Designing a nanobody against PilM

The target is PilM, a type IV pilus biogenesis protein from Enterobacteriaceae: MQNQLPQQARQTLAYVSALNDWRYDHPLQNGTITASQLGIPFSGHLKNQVVSNRLWVWQPAKPGLFNALLAESGHSALTGQVRGRRLFDATNTDMQVTVPDAVPDGSLVCLN

The starting binder is a nanobody of 117 residues: QVQLQESGGGLVQPGGSLRLSCAASGFIDSILVMRWYRQAPGEEREFVAFIIEVLNAINYADSVKGRFTISRDNGKNTLYLQMNSLKPEDTAVYFCVATQVTNRRSWGQGTQVTVSS

Predicted complex (target, then binder):
């Protein structure tokens, strides 16, 4: 069974978990947390930024990844795709959230 | 729900070794990250080590690097912490912690490690 999307979704969720644990021990108002600081060997296409003590995690979208994230997290992850610097959920409803300038249009975003 | 049970704590002399175990049960396939924390009397909880298999990541607090080793068994339902070259400063209750894919965290009850001559 080839499950690249579920595995990528689990990697995304693990990345967010590692970031939140790091932030618990290392308060940060603004900045980017490196893979080296997290103690992980590689983050792939996953990026992060903390803006005013809020964590933003994003990656390039690809077919099926959004739904895989929802399924793997049991719909507990706050996830959206960027259009016009706003996040849209899986029903294409505006989430009333503006992303930081660093987040490219079309990105798949996890809020925390 | 995930349930965690630690064991292997005890009294040991400085320079000695202990191996802690954490047995996980319940909905263990949902476990994303496993960690060890410790807490000495009157102090805040301190990170010790984590293992994240989907990221091929293992990491340690600076205070234990080179002395402690975290691992999981092939069945992935038991977490270990091998503690070598123990110091009095390692005296604490050690907690196993699991984070599920839903971001829910489960804590064990803890196991006491006492390093004293």
């Amino acid at each position: 069974m080839q499950n690249q999307l579920p595995q990528q979704a689990r990697q995304t969720l693990a990345y967010v978990s590692a970031l939140n644990d790091w932030r618990y021990d290392h308060p940060l108002q603004n900045g980017t947390i490196t893979a080296s600081q997290l103690g992980i060997p590689f983050s792939g296409h996953l990026k992060n930024q903390v803006v005013s003590n809020r964590l933003w995690v994003w990656q390039p979208a690809k077919p099926g990844l959004f739904n895989a994230l929802l399924a793997e997290s049991g719909h507990s992850a706050l996830t959206g795709q960027v259009r016009g610097r706003r996040l849209f959920d899986a029903t294409n409803t505006d989430m009333q959230v503006t992303v930081p300038d660093a987040v490219p249009d079309g990105s798949l975003v996890c809020l925390n | 729900q995930v349930q965690l049970q630690e064991s292997g704590g005890g009294l040991v002399q400085p320079g000695g070794s202990l191996r802690l175990s954490c047995a996980a049960s319940g909905f263990i396939d949902s476990i994303l990250v496993m960690r060890w924390y410790r807490q000495a009397p009157g102090e805040e909880r301190e990170f010790v080590a984590f293992i994240i298999e989907v990221l091929n990541a293992i990491n340690y607090a600076d205070s234990v690097k080179g002395r402690f080793t975290i691992s999981r068994d092939n069945g992935k339902n038991t977490l270990y912490l091998q503690m070598n070259s123990l110091k009095p400063e390692d005296t604490a209750v050690y907690f196993c912690v699991a984070t599920q894919v839903t971001n829910r965290r489960s804590w064990g009850q803890g196991t006491q490690v006492t390093v004293s001559s």

The site on PilM follows a helical stretch from R10 to the acidic D21, with L13 and A14 offering nonpolar surface along the way. It also takes in the target's loop residues G39 and I40, and E72 on another helix. Numbering is sequential along each chain and follows no antibody scheme.

All structures and binding effects here are computed predictions, not laboratory measurements. Each variant is made from, and compared with, the working design, meaning the best one so far.

What happens with V54H in CDR2, where valine rests against target R10 and Q11 and its backbone hydrogen-bonds to Q11? The result is a large predicted loss. Histidine keeps the same contacts, so they do not explain the drop. Its larger, more polar ring may simply fit less comfortably than valine.

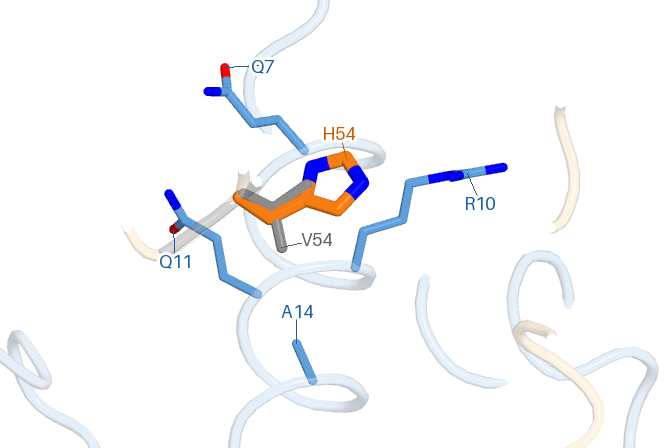
V54H is shown near target R10, Q11 and A14, with the old side chain gray, the new one orange and target residues blue. Each close-up shows one of several predicted models, with close polar atoms joined by dashes; the text goes by what most predictions agree on, which may be fewer bonds.

How does A57P fare, given that this CDR2 alanine sits against target I40? It is predicted to be highly damaging, and the complex can no longer be modelled with confidence. Proline restricts the backbone and removes an amide hydrogen, which could distort CDR2.

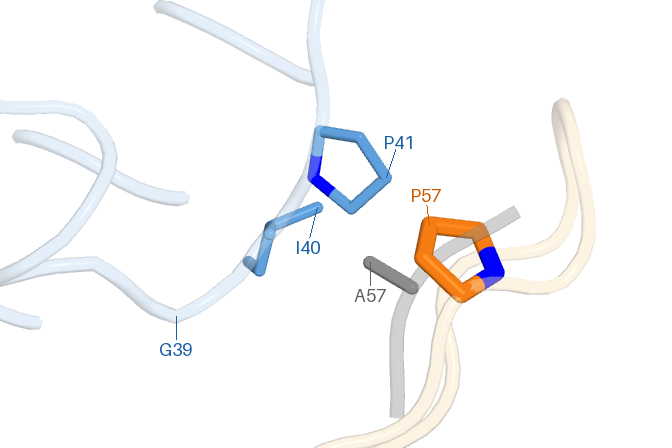
A57P is shown beside target G39, I40 and P41.

What does R105P do in CDR3, where arginine forms a salt bridge with target D21? Predicted binding is weaker. Proline finds no lasting partner, and the binder's V101 loses contact with target E72. Both the missing charge pair and a change in loop shape may contribute.

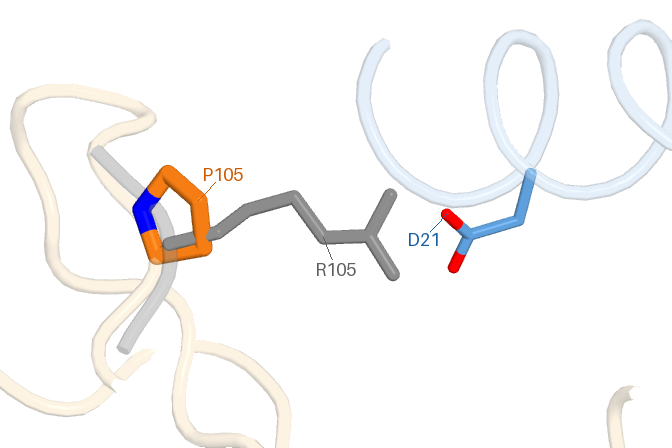
R105P is shown with target D21.

And R35A, which replaces a CDR1 arginine that lies against target D21 and pairs with its charge? This replacement is predicted to be strongly deleterious. Alanine makes no consistent contact with PilM, suggesting that the position needs arginine's reach and positive charge.

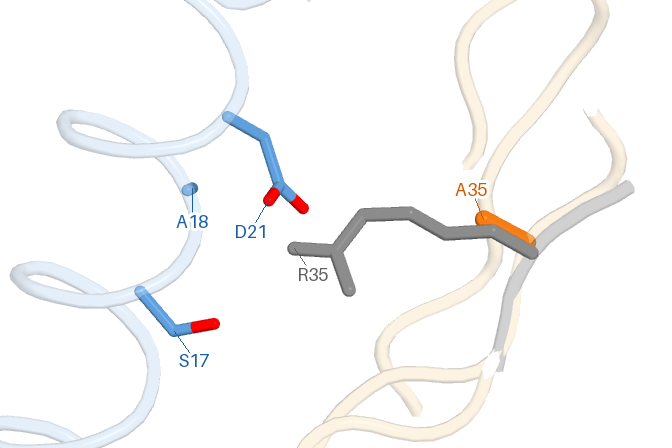
R35A is shown with target S17, A18 and D21.

What comes of I31R/F50L, when the backbone of I31 in CDR1 hydrogen-bonds to target R10 and F50 in CDR2 only grazes target L38 and G39? The pair gives a predicted loss. In a shifted pose, R31 lies along target R10, L13 and A14 and hydrogen-bonds to the backbone of E72, while L50 meets target I40. The binder's V33 gains contact with target S17, A18 and D21, but its L32 gives up the patch that R31 now covers. Displacing that leucine may be costly, although the two replacements cannot be judged separately.

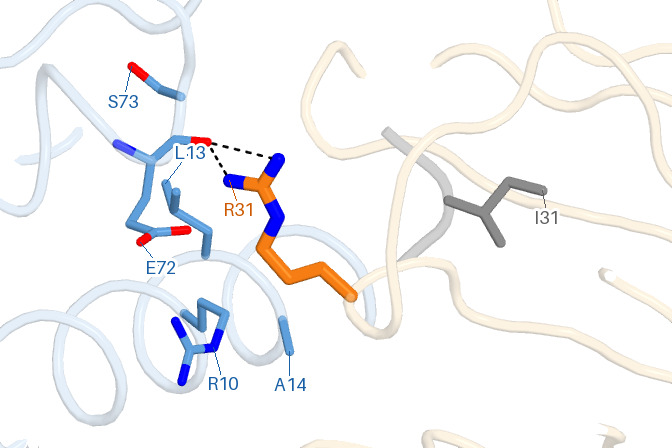
I31R is shown near target R10, L13, A14 and E72, with the old binder laid onto the new pose.

What is the effect of T99D, at a CDR3 threonine that just brushes target S17? It is predicted to be neutral. Aspartate hydrogen-bonds to S17, and the binder's Y37 gains a hydrogen bond to target D21. The cost of bringing another negative charge near D21 may offset these bonds. The starting sequence remains the working design.

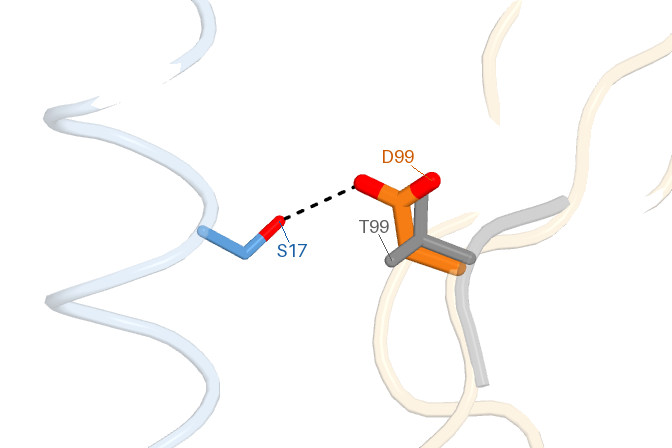
T99D is shown beside target S17.

How does the design respond to L32Y in CDR1, where leucine covers target R10, L13 and A14? Predicted binding is stronger, and L32Y enters the working design. Tyrosine stays against target L13 and A14 and hydrogen-bonds to the backbone of E72. The pose shifts, bringing the binder's V33 against target S17 and A18 and letting its Y37 hydrogen-bond to target D25. Meanwhile, binder R35 and V101 lose their packing against target D21 and E72, respectively. Tyrosine probably suits this spot because its ring covers nonpolar surface while its hydroxyl can reach a polar partner.

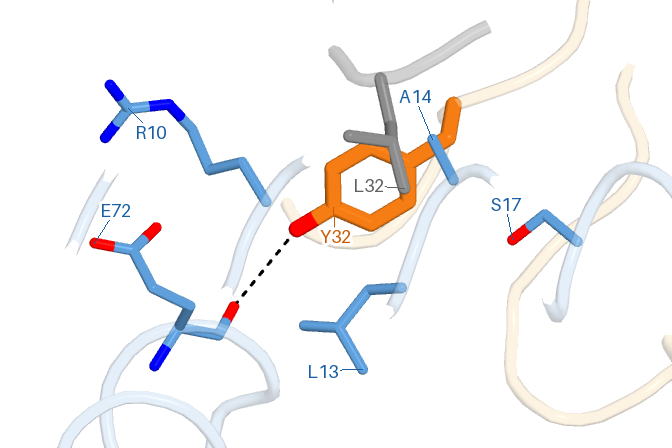
L32Y is shown among target R10, L13, A14, S17 and E72.

What follows from L55G, at a CDR2 leucine nestled among target Q11, A14 and I40? The predicted loss is large, and no reliable binding arrangement emerges. Leucine spans the target's helix and loop, so glycine likely removes a nonpolar bridge while also loosening CDR2.

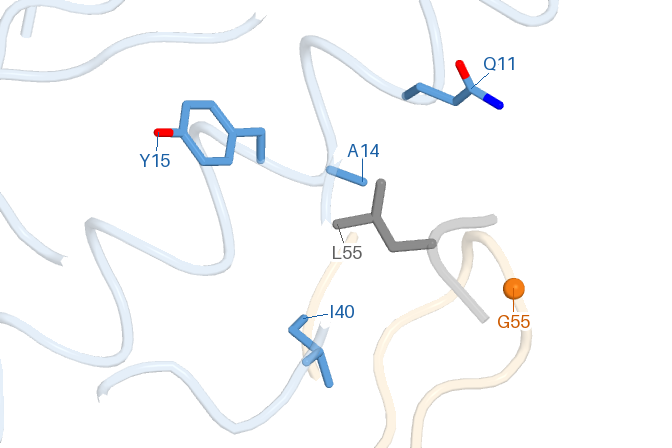
L55G is shown with target Q11, A14, Y15 and I40.

What about F50R, now that this phenylalanine rests on target G39? It is predicted to be advantageous and is carried forward. Arginine forms a salt bridge with target D21 and hydrogen-bonds to the backbone of L38 and G39. The binder's V54 also reaches target A14, while its N59 stops packing against G39. An acid and nearby backbone carbonyls are natural partners for arginine's charged tip, which plausibly explains its advantage over a nonpolar ring.

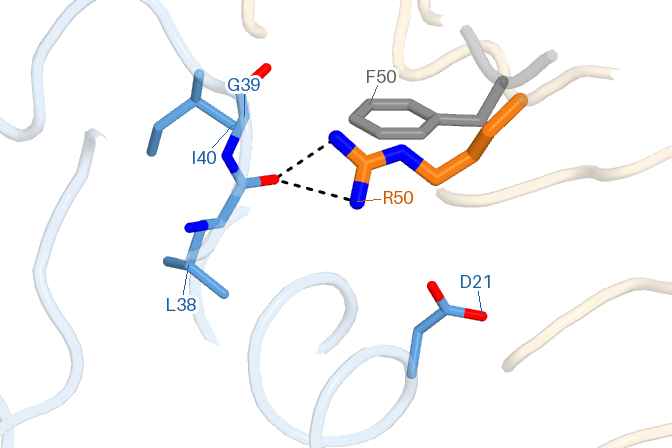
F50R is shown with target D21, L38, G39 and I40.

How does A57W turn out, putting tryptophan where alanine touches target I40? Predicted binding is much weaker. Tryptophan spreads over target I40, P41 and F42, but the binder's Y32 loses target R10 and A14, and its R50 loses the hydrogen bond to target G39. The bulky ring seems to gain local contact by disturbing the fit elsewhere.

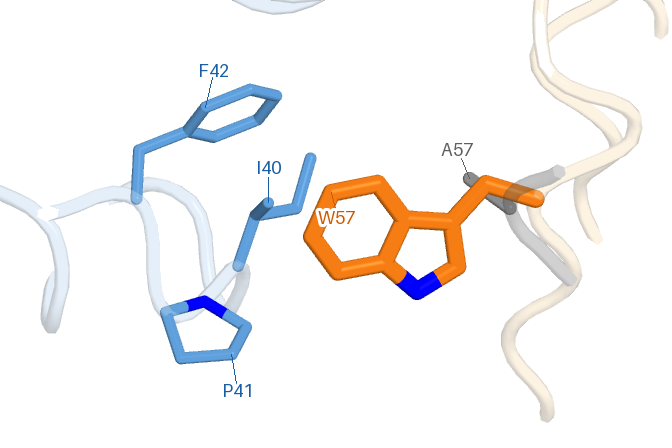
A57W is shown against target I40, P41 and F42, with the old binder laid onto the new pose.

What does Y32L bring, restoring leucine where tyrosine now touches target R10, L13, A14 and S17? It brings a predicted loss, so tyrosine stays. Leucine retains target R10, L13 and A14 but not S17. Binder V33 loses target D21, R50 loses its bond to target G39, and V54 loses target A14, although the starting contacts of binder V54 and N59 return. Tyrosine thus appears to help seat the wider interface, and it is favored with either phenylalanine or arginine at position 50.

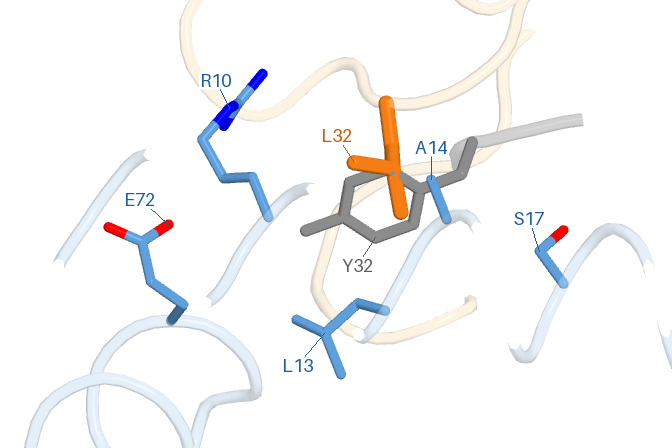
Y32L is shown among target R10, L13, A14, S17 and E72.

What happens with R35G/L55I, when R35 forms salt bridges with target D21 and D25 and L55 touches target Q11, A14 and I40? The combination is predicted to be severely damaging. Glycine has no stable contact, and isoleucine touches target I40 and F42 but leaves the helix. Binder Y37 gains packing against target D25, as do binder I52 and N59 against target I40, but hydrogen bonds to target G39 and N20 disappear. The earlier R35A result makes the missing arginine a likely contributor, while the effect of L55I alone is unknown.

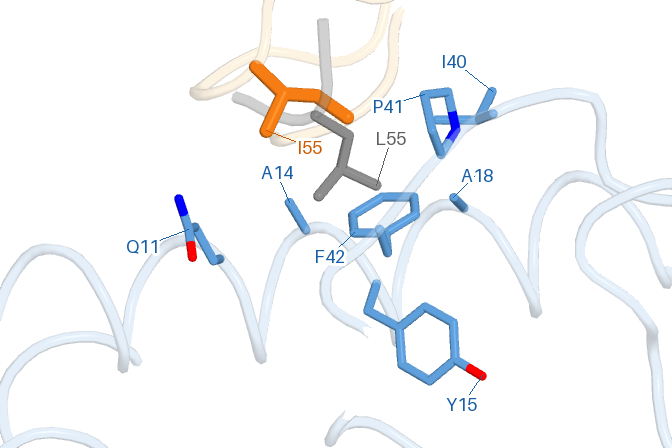
L55I is shown with target residues including Q11, A14, I40 and F42.

How does V33S fare in CDR1, where valine lies against target S17 and D21? Predicted binding is far weaker. Serine hydrogen-bonds to D21, but the binder's V54 loses target A14, and its V101 loses a backbone hydrogen bond to target N20. The new bond apparently cannot make up for valine's close fit against the helix.

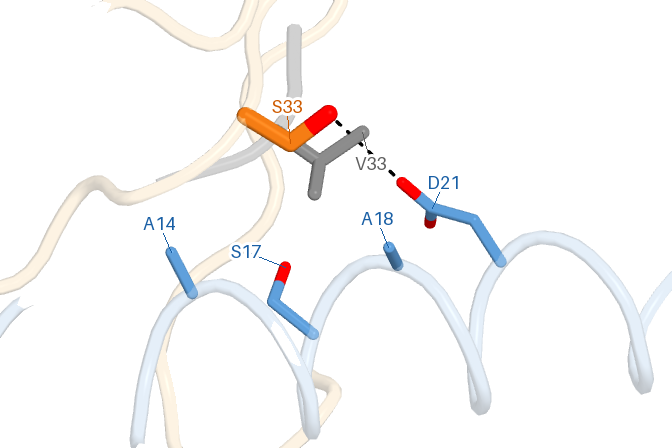
V33S is shown with target A14, S17, A18 and D21.

What of R105I, now that this arginine pairs with target D21 and D25, lies against Y24 and also hydrogen-bonds to D21 and Y24? It is predicted to be deleterious. Isoleucine keeps only the packing against target Y24, which suggests that nonpolar bulk supplies just part of what arginine offers here.

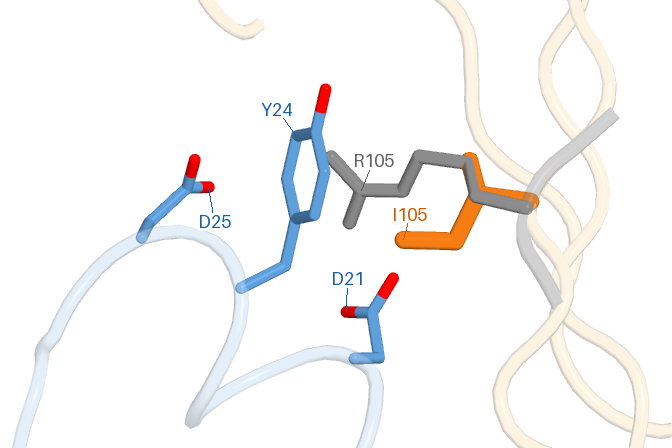
R105I is shown with target D21, Y24 and D25.

What results from T99V/N103G in CDR3, where T99 touches target N20 and hydrogen-bonds to D21, and N103 touches target N20 and makes a backbone hydrogen bond to Y24? This is a predicted gain, and both replacements join the working design. Valine rests against target D21, glycine only skims target N20 and Y24, and the binder's V101 loses target L13. These sparser contacts do not explain the gain. Glycine may relax the loop, or valine may be easier to bury than threonine, but neither is tested alone.

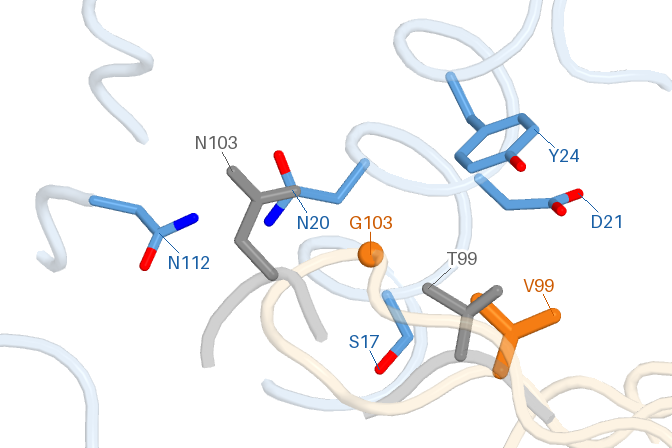
T99V/N103G is shown with target S17, N20, D21, Y24 and N112.

How does I52V/R105P compare, given that I52 in CDR2 touches target A18 and R105 engages target D21, Y24 and D25? It gives a large predicted loss. Valine contacts target I40 in place of A18, and proline keeps only target Y24. Binder V33 gains target A18, and binder R35 adds packing against target D21 and a salt bridge to D25, while binder V54 loses target A14. Removing R105's salt bridges probably hurts, as in the earlier variants there, but the share due to I52V is unresolved.

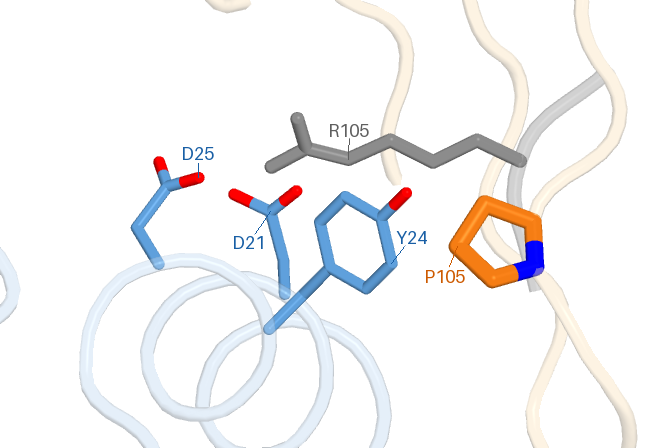
R105P is shown with target D21, Y24 and D25.

What does F27A do in CDR1, where phenylalanine leans on target H75? It is predicted to be tolerated, with essentially no change, and the working design keeps phenylalanine. Alanine makes no persistent contact, so the interaction with H75 seems to contribute little.

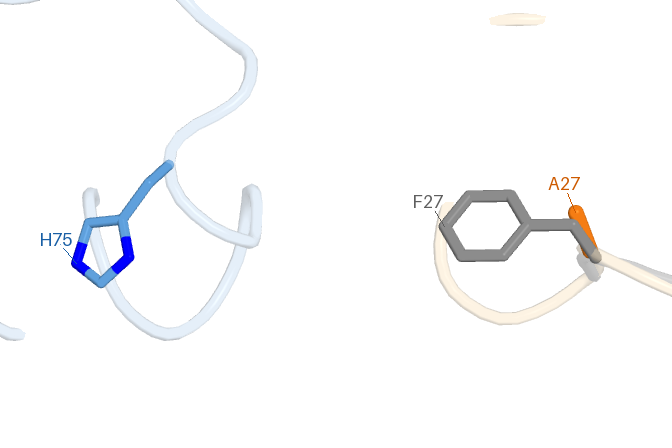
F27A is shown beside target H75.

The best design overall carries L32Y/F50R/T99V/N103G. Its predicted binding is much stronger than that of the starting nanobody, and its interface is modelled with confidence. Its sequence is: QVQLQESGGGLVQPGGSLRLSCAASGFIDSIYVMRWYRQAPGEEREFVARIIEVLNAINYADSVKGRFTISRDNGKNTLYLQMNSLKPEDTAVYFCVAVQVTGRRSWGQGTQVTVSS

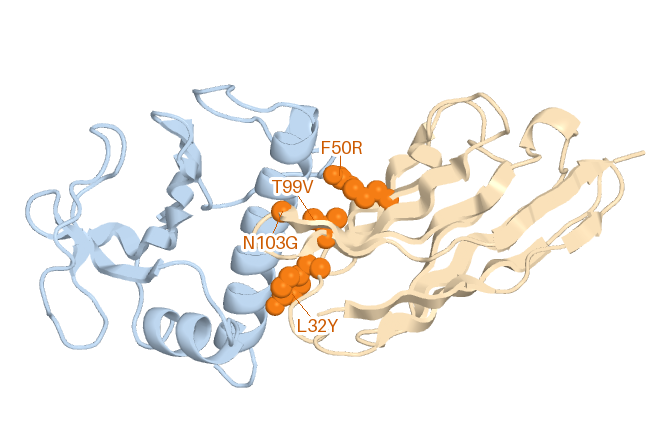
The final complex is shown with PilM pale blue, the nanobody pale orange and side chains that differ from the start as orange spheres.

What, then, does PilM want from a binder? The predictions favor long, positively charged side chains around target D21. Binder R35, R50 and R105 all form salt bridges with it, with R50 also bonding to the backbone of target L38 and G39, and R105 reaching target Y24 and D25.

Along the rest of the helix, they favor close, largely nonpolar packing. That means tyrosine at binder position 32 to cover target R10, L13 and A14 and reach E72, compact valines at 33 and 54, and leucine at 55 to link the helix to target I40. A small alanine suits position 57. In CDR3, V99 and G103 are favored as a pair, while the ring at position 27 in CDR1 appears dispensable.

The predictions argue against removing the interface arginines, placing proline or tryptophan at 57, cutting 55 down to glycine, or using serine at 33 or histidine at 54. They also caution against adding a hydrogen bond or extra bulk at the expense of contacts elsewhere in the interface.